# Designing a minibinder for a bacterial single-stranded DNA-binding protein

How does a small helical protein grip a surface made of a short helix, a stretch of strand and a proline-rich tail? That is the problem posed by this site on a bacterial single-stranded DNA-binding protein. Its proline and aromatic rings offer nonpolar surface, while the polar groups among them need new hydrogen-bond partners if a binder displaces their water.

Target sequence: MLNITATGNLVADPEQNTVQTSQGNLEVTKMRLLVNKKKGQEEIVTALDCSIWGNKGNPAMAYLKKGDQVTIAGAGNINTFTKQNGEAGASIEVNVQEYSLPPKPKEVNWQSSPRVPETNELPF

Starting binder, with 73 residues and three helices: SEEEYKRRAMRIMEYMDERGQRRFMRYVRRLRRLLEKYRREGDPGKAEEVQRQRMEFLDDMEAIFAAAEAAAQ

Computed backbone of the complex, before any changes:
């Protein structure tokens, strides 16, 4: 089993689709992560095609957006194909088991805005 | 309890900007309406399934902010 842990930035908003399986309909949330690192004076960009199966993808759909930094962990696979120009291509596919936001600086003095709704304003 | 659910949701939203809070609340409202629908229709099996989804969503949302919460300590 190939395990991948990576931190990168989303290329676009996550997208969710329903896939028909032998065990019934299942939702899959797709997102593409770009992982940057420097190798000497070069910058290397690795793309991860991430899939989150079932309800675990709902937080991504609810909160994540293009450009967000995300840490993922899951089972990896390499998919190979032939590009339109005839060159060999490959993608790294990740079946995400866990994902989270990396730590980021707090803007505590400013972050009292936006306003958090009061309990009586909640729709539940 | 629904009060505990609301407190957890409010705590999660403290980590979000305004856009994130709106998107989060949209999903919360959708699941609550679905729960209310199945309870009105007298379908306790589907109502229980939706309630599990509501709780799972909160658990999963809390998990994605776990690293940020730890760094704040």
């Amino acid at each position: 089993m190939l395990n991948i842990t990576a931190t990168g930035n989303l290329v676009a908003d996550p997208e969710q689709n329903t896939v028909q399986t032998s065990q019934g309909n299942l939702e899959v949330t797709k997102m593409r992560l770009l992982v940057n690192k420097k190798k000497g004076q070069e910058e290397i960009v690795t793309a991860l095609d991430c899939s989150i199966w079932g309800n675990k993808g709902n937080p991504a759909m609810a909160y994540l957006k293009k450009g967000d930094q995300v840490t993922i962990a899951g089972a990896g696979n390499i998919n190979t194909f032939t590009k339109q120009n005839g060159e060999a291509g490959a993608s790294i596919e990740v079946n995400v088991q866990e994902y989270s936001l990396p730590p980021k600086p707090k803007e505590v003095n400013w972050q009292s805005s936006p306003r958090v709704p009061e309990t009586n304003e909640l729709p539940f | 309890s629904e009060e505990e659910y609301k407190r957890r949701a409010m705590r999660i939203m403290e980590y979000m900007d305004e856009r994130g809070q709106r998107r989060f609340m949209r999903y919360v409202r959708r699941l609550r309406r679905l729960l209310e629908k199945y309870r009105r229709e007298g379908d306790p099996g589907k109502a229980e399934e939706v309630q599990r989804q509501r709780m799972e969503f909160l658990d999963d949302m809390e998990a994605i902010f776990a690293a940020a919460e730890a760094a704040a300590q």

All structures and outcomes here are computed, and it would take experiments to confirm them. Each design mutates the template, meaning the best design so far, and is judged against it. Mutations always refer to the binder.

1. Does R23A help or hurt? Prediction: it hurts. In the template, R23 on helix 2 hydrogen-bonds to the backbone of target M61 and A62. Alanine has neither the reach nor the side-chain donors to do this, and the variant has no reliable modelled placement. Those bonds probably help position the binder, and R23 stays.

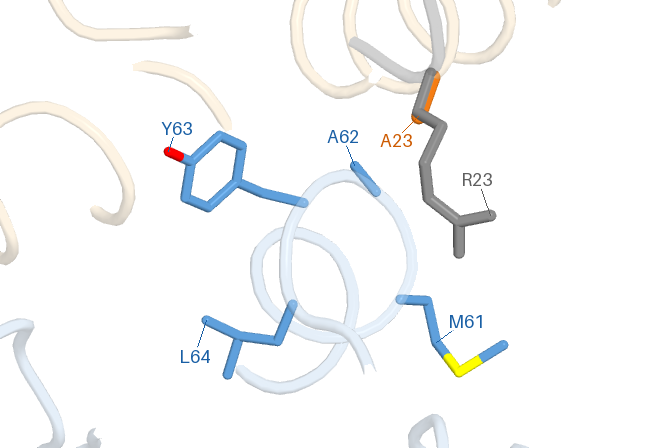
R23A laid onto the template's pose near target M61, A62 and Y63, with the old side chain gray, the new one orange and target residues blue. These views use one predicted model apiece and draw its polar contacts as dashes; the text counts only contacts that most of the models share.

2. What is the effect of Y27W on binding? Prediction: positive, and strongly so. On helix 2, Y27 hydrogen-bonds to target N58 and rests against N58 and A62. Tryptophan gives up the hydrogen bond but keeps both neighbors and also reaches target M61. Its broader ring plausibly buries enough surface to outweigh that loss, along with a lost contact between binder I64 and target S100. This design becomes the template.

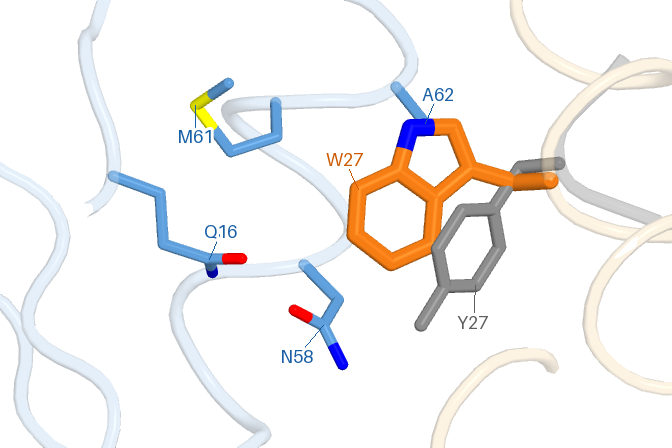
Y27W with target Q16, N58, M61 and A62.

3. Does I64A undermine what the template already does well? Prediction: no, it keeps pace. This helix 3 position trades target P59 and Y99 for S100 and L101, retaining its backbone hydrogen bond to L101. Binder Y15 gains contacts with target P103 and K104, and binder M61 with L101, while binder M10, E14 and A67 lose contacts. The gains and losses seem to cancel, and the template keeps I64.

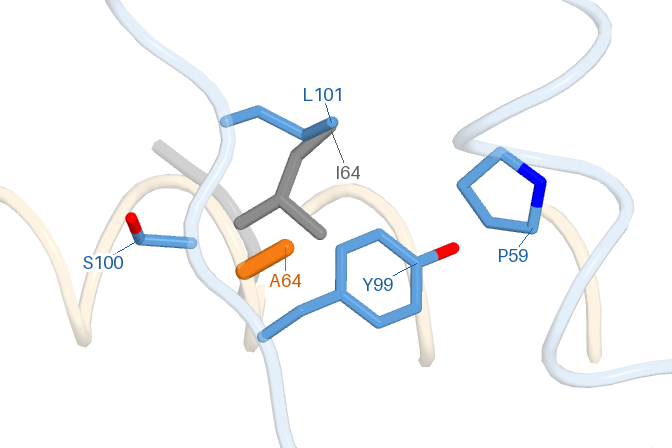
I64A with target P59, Y99, S100 and L101.

4. Do Q21L, F65Y and A68F together help or hurt? Prediction: they hurt badly. Binder F65 lies against target Y63 and L101, while binder Q21 and A68 only graze the target. No dependable complex emerges for the variant. A buried hydroxyl at 65 or crowding at 68 could be responsible, but neither can be separated from the change at 21.

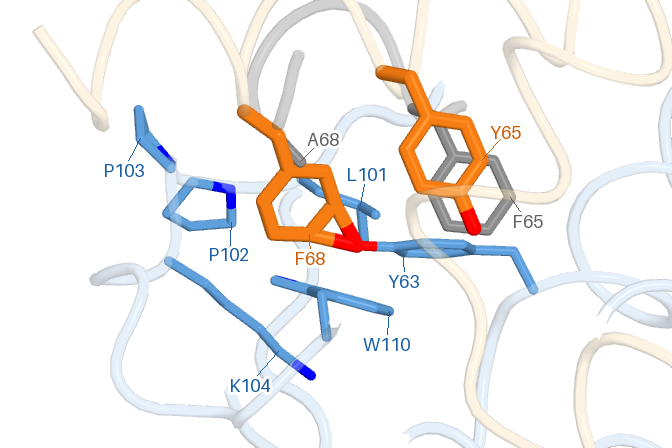
A68F and F65Y with target Y63, L101, P102 and P103.

5. What is the combined effect of M16Q, R23G and F57N on binding? Prediction: strongly negative. In the template, M16 touches target Y63, R23 bonds to the backbone of target M61, and F57 covers target N58, P59 and A62. The mutations make two nonpolar side chains polar and remove the arginine, and the binder's position becomes uncertain. All three face the same target helix, so each could contribute.

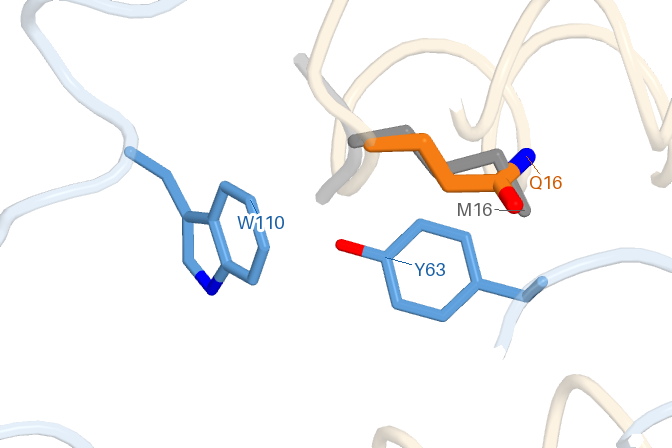
M16Q laid onto the template's pose, with target Y63 and W110.

6. Do K6R, I64E and A67P undermine the template's strengths? Prediction: yes, severely. Binder K6 holds the target's tail at T119, L122 and F124, while I64 meets target P59 and Y99, and A67 meets target P103. The variant cannot be placed reliably. Glutamate brings charge to a largely nonpolar patch and proline can disrupt helix 3, though no single cause is isolated.

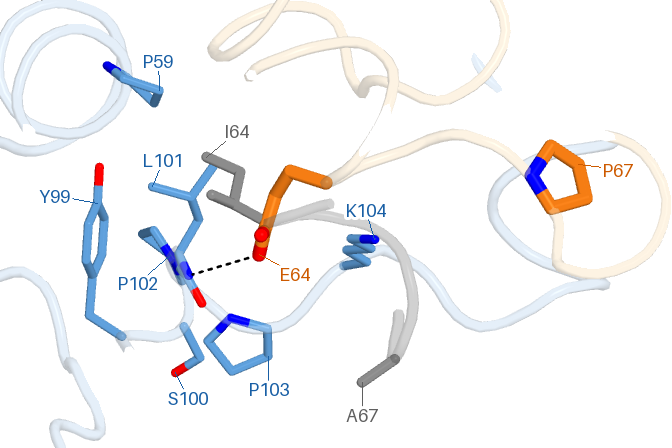
I64E and A67P with target P59, Y99, L101 and P103.

7. Does A68G help or hurt? Prediction: it hurts. Both residues merely skim target L101 to P103, but with glycine, binder I64 loses target P59 and binder A67 loses target P103. The cost may therefore be indirect, with a more flexible helix 3 unsettling this template's neighboring contacts.

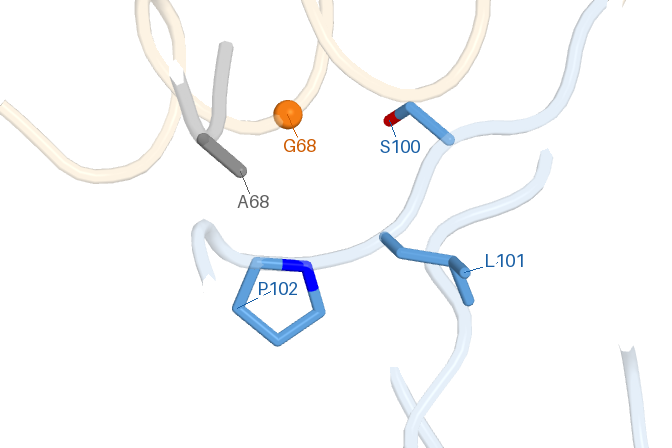
A68G, with the old binder laid onto the new pose, beside target S100, L101 and P102.

8. How does F65W affect binding? Prediction: very negatively. On helix 3, F65 nestles against target Y63 and L101, whereas the tryptophan variant finds no convincing bound arrangement. The larger ring may simply not fit the space available.

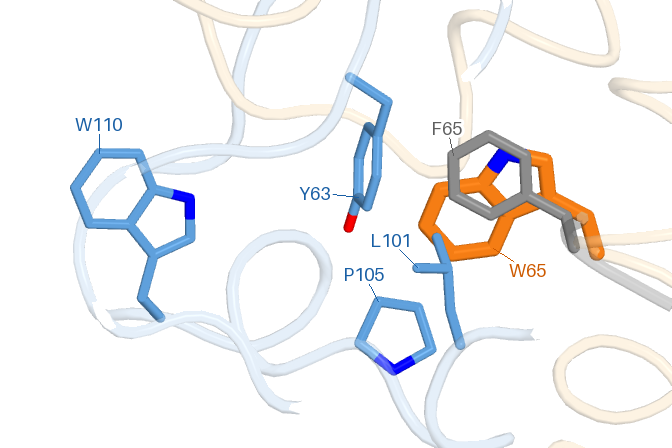
F65W with target Y63, L101, P105 and W110.

9. Do Y15K, G20W and Q21M undermine the template? Prediction: yes, by a wide margin. The original residues make only glancing contact: Y15 and G20 near target Y63, and Q21 near target P114 to P117. Replacing glycine with tryptophan could cause a clash, but with simultaneous changes and no trustworthy complex, that remains a guess.

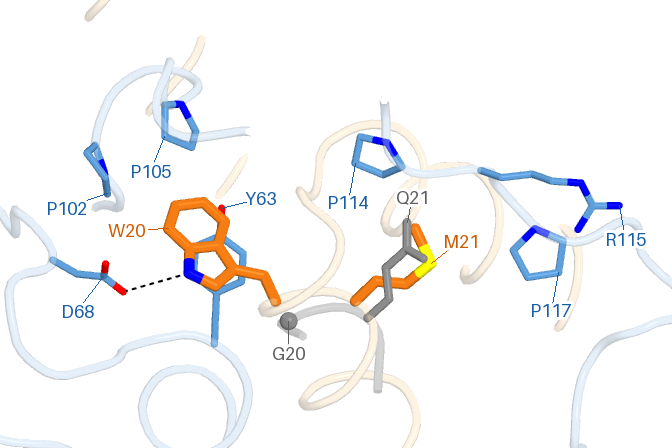
G20W and Q21M with target Y63, P114, R115 and P117.

10. Does F65L help or hurt? Prediction: it hurts a great deal. Leucine is still hydrophobic, but it lacks the flat ring that meets target Y63 and L101, and the binder no longer settles into a clear position. Taken with F65W, this suggests that the site selects for shape and size as well as greasiness.

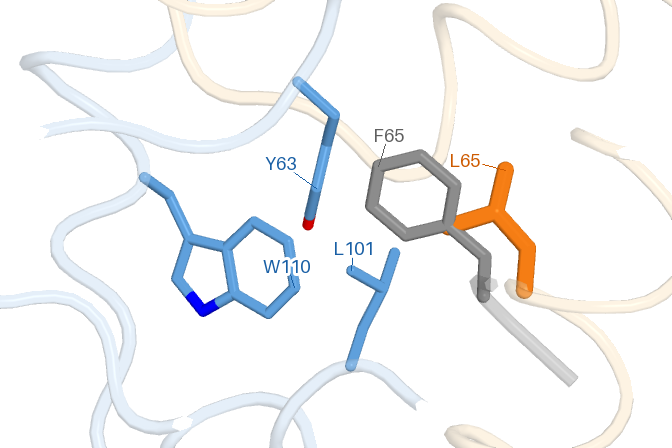
F65L with target Y63, L101 and W110.

11. What do Q53F, A67E and A68G mean for binding? Prediction: negative. On helix 3, F53 makes closer contact with target N55 than glutamine does, but E67 loses alanine's contact with target P103. Binder M10, F57 and A71 also let go of target T119, P59 and P103, respectively. The local gain apparently fails to offset the scattered losses.

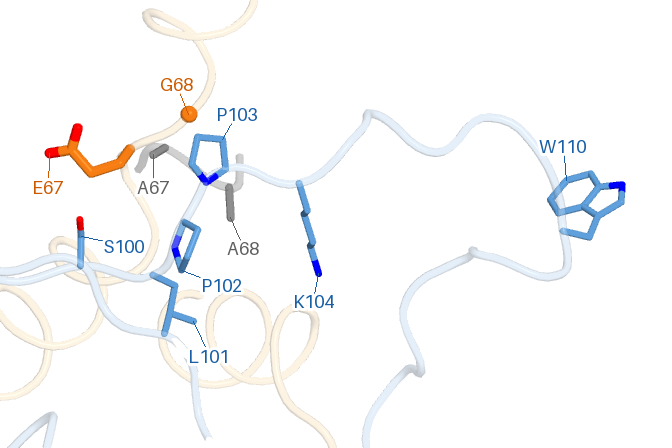
A67E and A68G with target S100, L101, P102 and P103.

12. Do M10N, Y15R and I64E undermine the template's hold? Prediction: yes, greatly. Binder M10 lies along target E118, T119 and L122, Y15 brushes target Y63, and I64 sits against target P59 and Y99. The variant's placement is unresolved. I64E appears in design 6 too, which casts suspicion on charge there, but it is never tested alone.

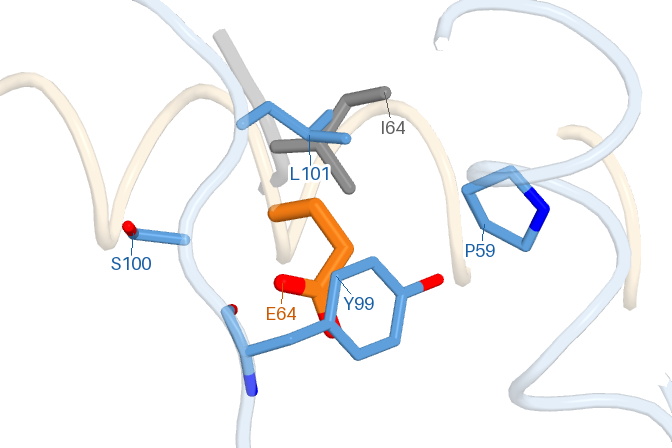
I64E with target P59, Y99, S100 and L101.

13. Does Q53T help or hurt? Prediction: it hurts sharply. Binder Q53 only just reaches target N55, yet the variant yields no reliable complex. The contacts do not explain this. Threonine branches close to the backbone and tends to suit helices less well, which is one possible reason.

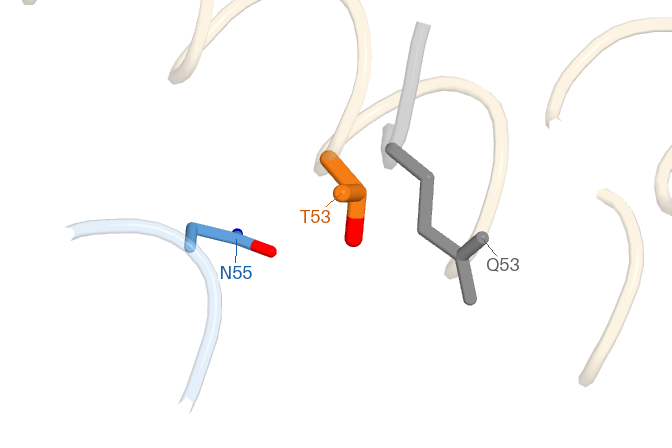
Q53T beside target N55.

14. What is the effect of Q21N on binding? Prediction: strongly negative. On helix 2, Q21 lightly brushes target P114 to P117. Asparagine keeps the amide on a shorter side chain, yet leaves the binding geometry uncertain. Such faint contacts offer little explanation, although asparagine's weaker preference for helices might matter.

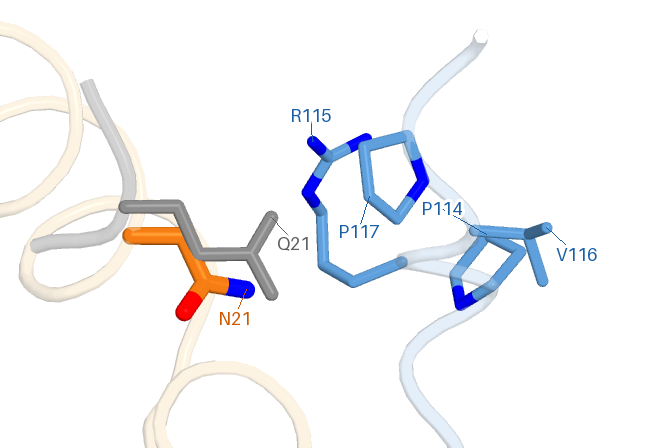
Q21N with target P114, R115, V116 and P117.

15. Do M25V, A63R and I64A undermine what the template does well? Prediction: no, they build on it. V25 keeps target P123 and F124 but loses L122, and R63 has no steady partner. A64 gives up target P59, lies against Y99 and L101, and keeps the backbone bond to L101. Binder Y15 gains target P103 and a backbone hydrogen bond with K104, as binder A67 and A71 leave P103. Binder A9 replaces Y5 against target F124. The Y15 contacts echo design 3, but I64A alone is neutral there, so the credit belongs to the combination. This becomes the template.

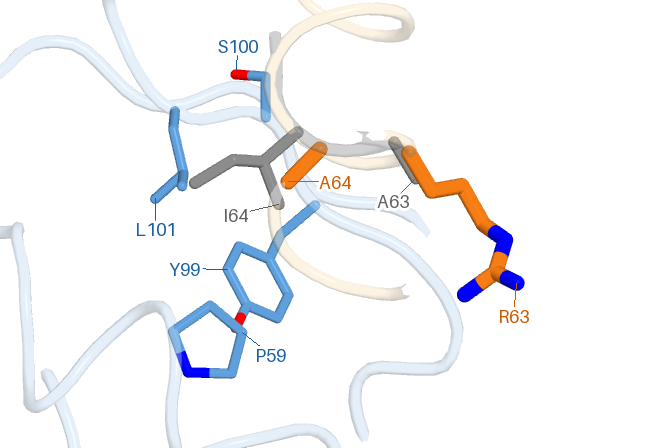
I64A and A63R with target P59, Y99, S100 and L101.

16. Does A68G help or hurt on this template? Prediction: it helps. Alanine and glycine both sit at the fringe of target S100, L101 and P103, so direct contacts do not explain the gain. The contacts lost in design 7 are already absent from this template, which may remove the earlier penalty. The mutation is kept.

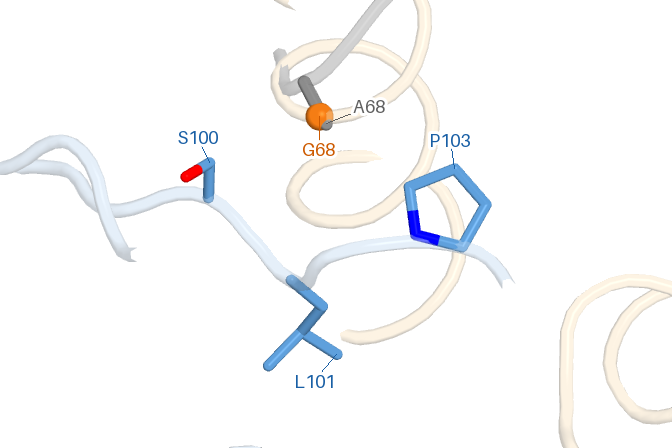
A68G with target S100, L101 and P103.

Design 16 is the best overall. It carries M25V, Y27W, A63R, I64A and A68G, has a confidently modelled interface, and is predicted to bind far better than the start.

Final sequence: SEEEYKRRAMRIMEYMDERGQRRFVRWVRRLRRLLEKYRREGDPGKAEEVQRQRMEFLDDMERAFAAGEAAAQ

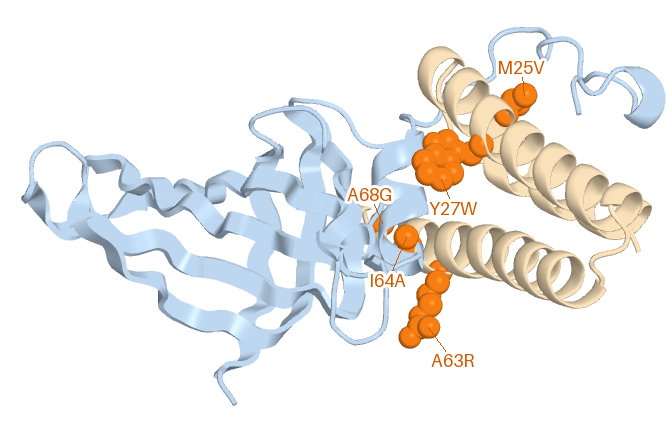
The final complex, with the target pale blue, the binder pale orange and side chains that differ from the start as orange spheres.

What does this target want from a binder? Around its short helix, the predictions favor aromatic cover alongside hydrogen bonds to the backbone. Binder W27, the largest predicted gain from one mutation, spans target N58, M61 and A62. Binder F57 covers target P59 and its neighbors, and binder R23 bonds to the backbone of target M61 and A62. Against target Y63 and L101, binder position 65 favors phenylalanine over both leucine and tryptophan.

Along the strand and the loop beyond it, the modelled interface uses backbone bonds from binder A64 to target L101 and from binder Y15 to target K104. Position 64 accepts alanine or isoleucine. Binder R63 forms a salt bridge with target E98 in the final model, though its contribution is never isolated. The target's tail, L122 to F124, rests on binder A9, M10, V25 and V28 and the long side chains of K6, R29 and R32.

The predictions argue against removing R23, resizing F65 and, less certainly, putting charge at binder position 64. They also disfavor Q21N and Q53T, mild as those look. Glycine at 68 is favored only alongside M25V, A63R and I64A, so a mutation is worth retesting when its surroundings change.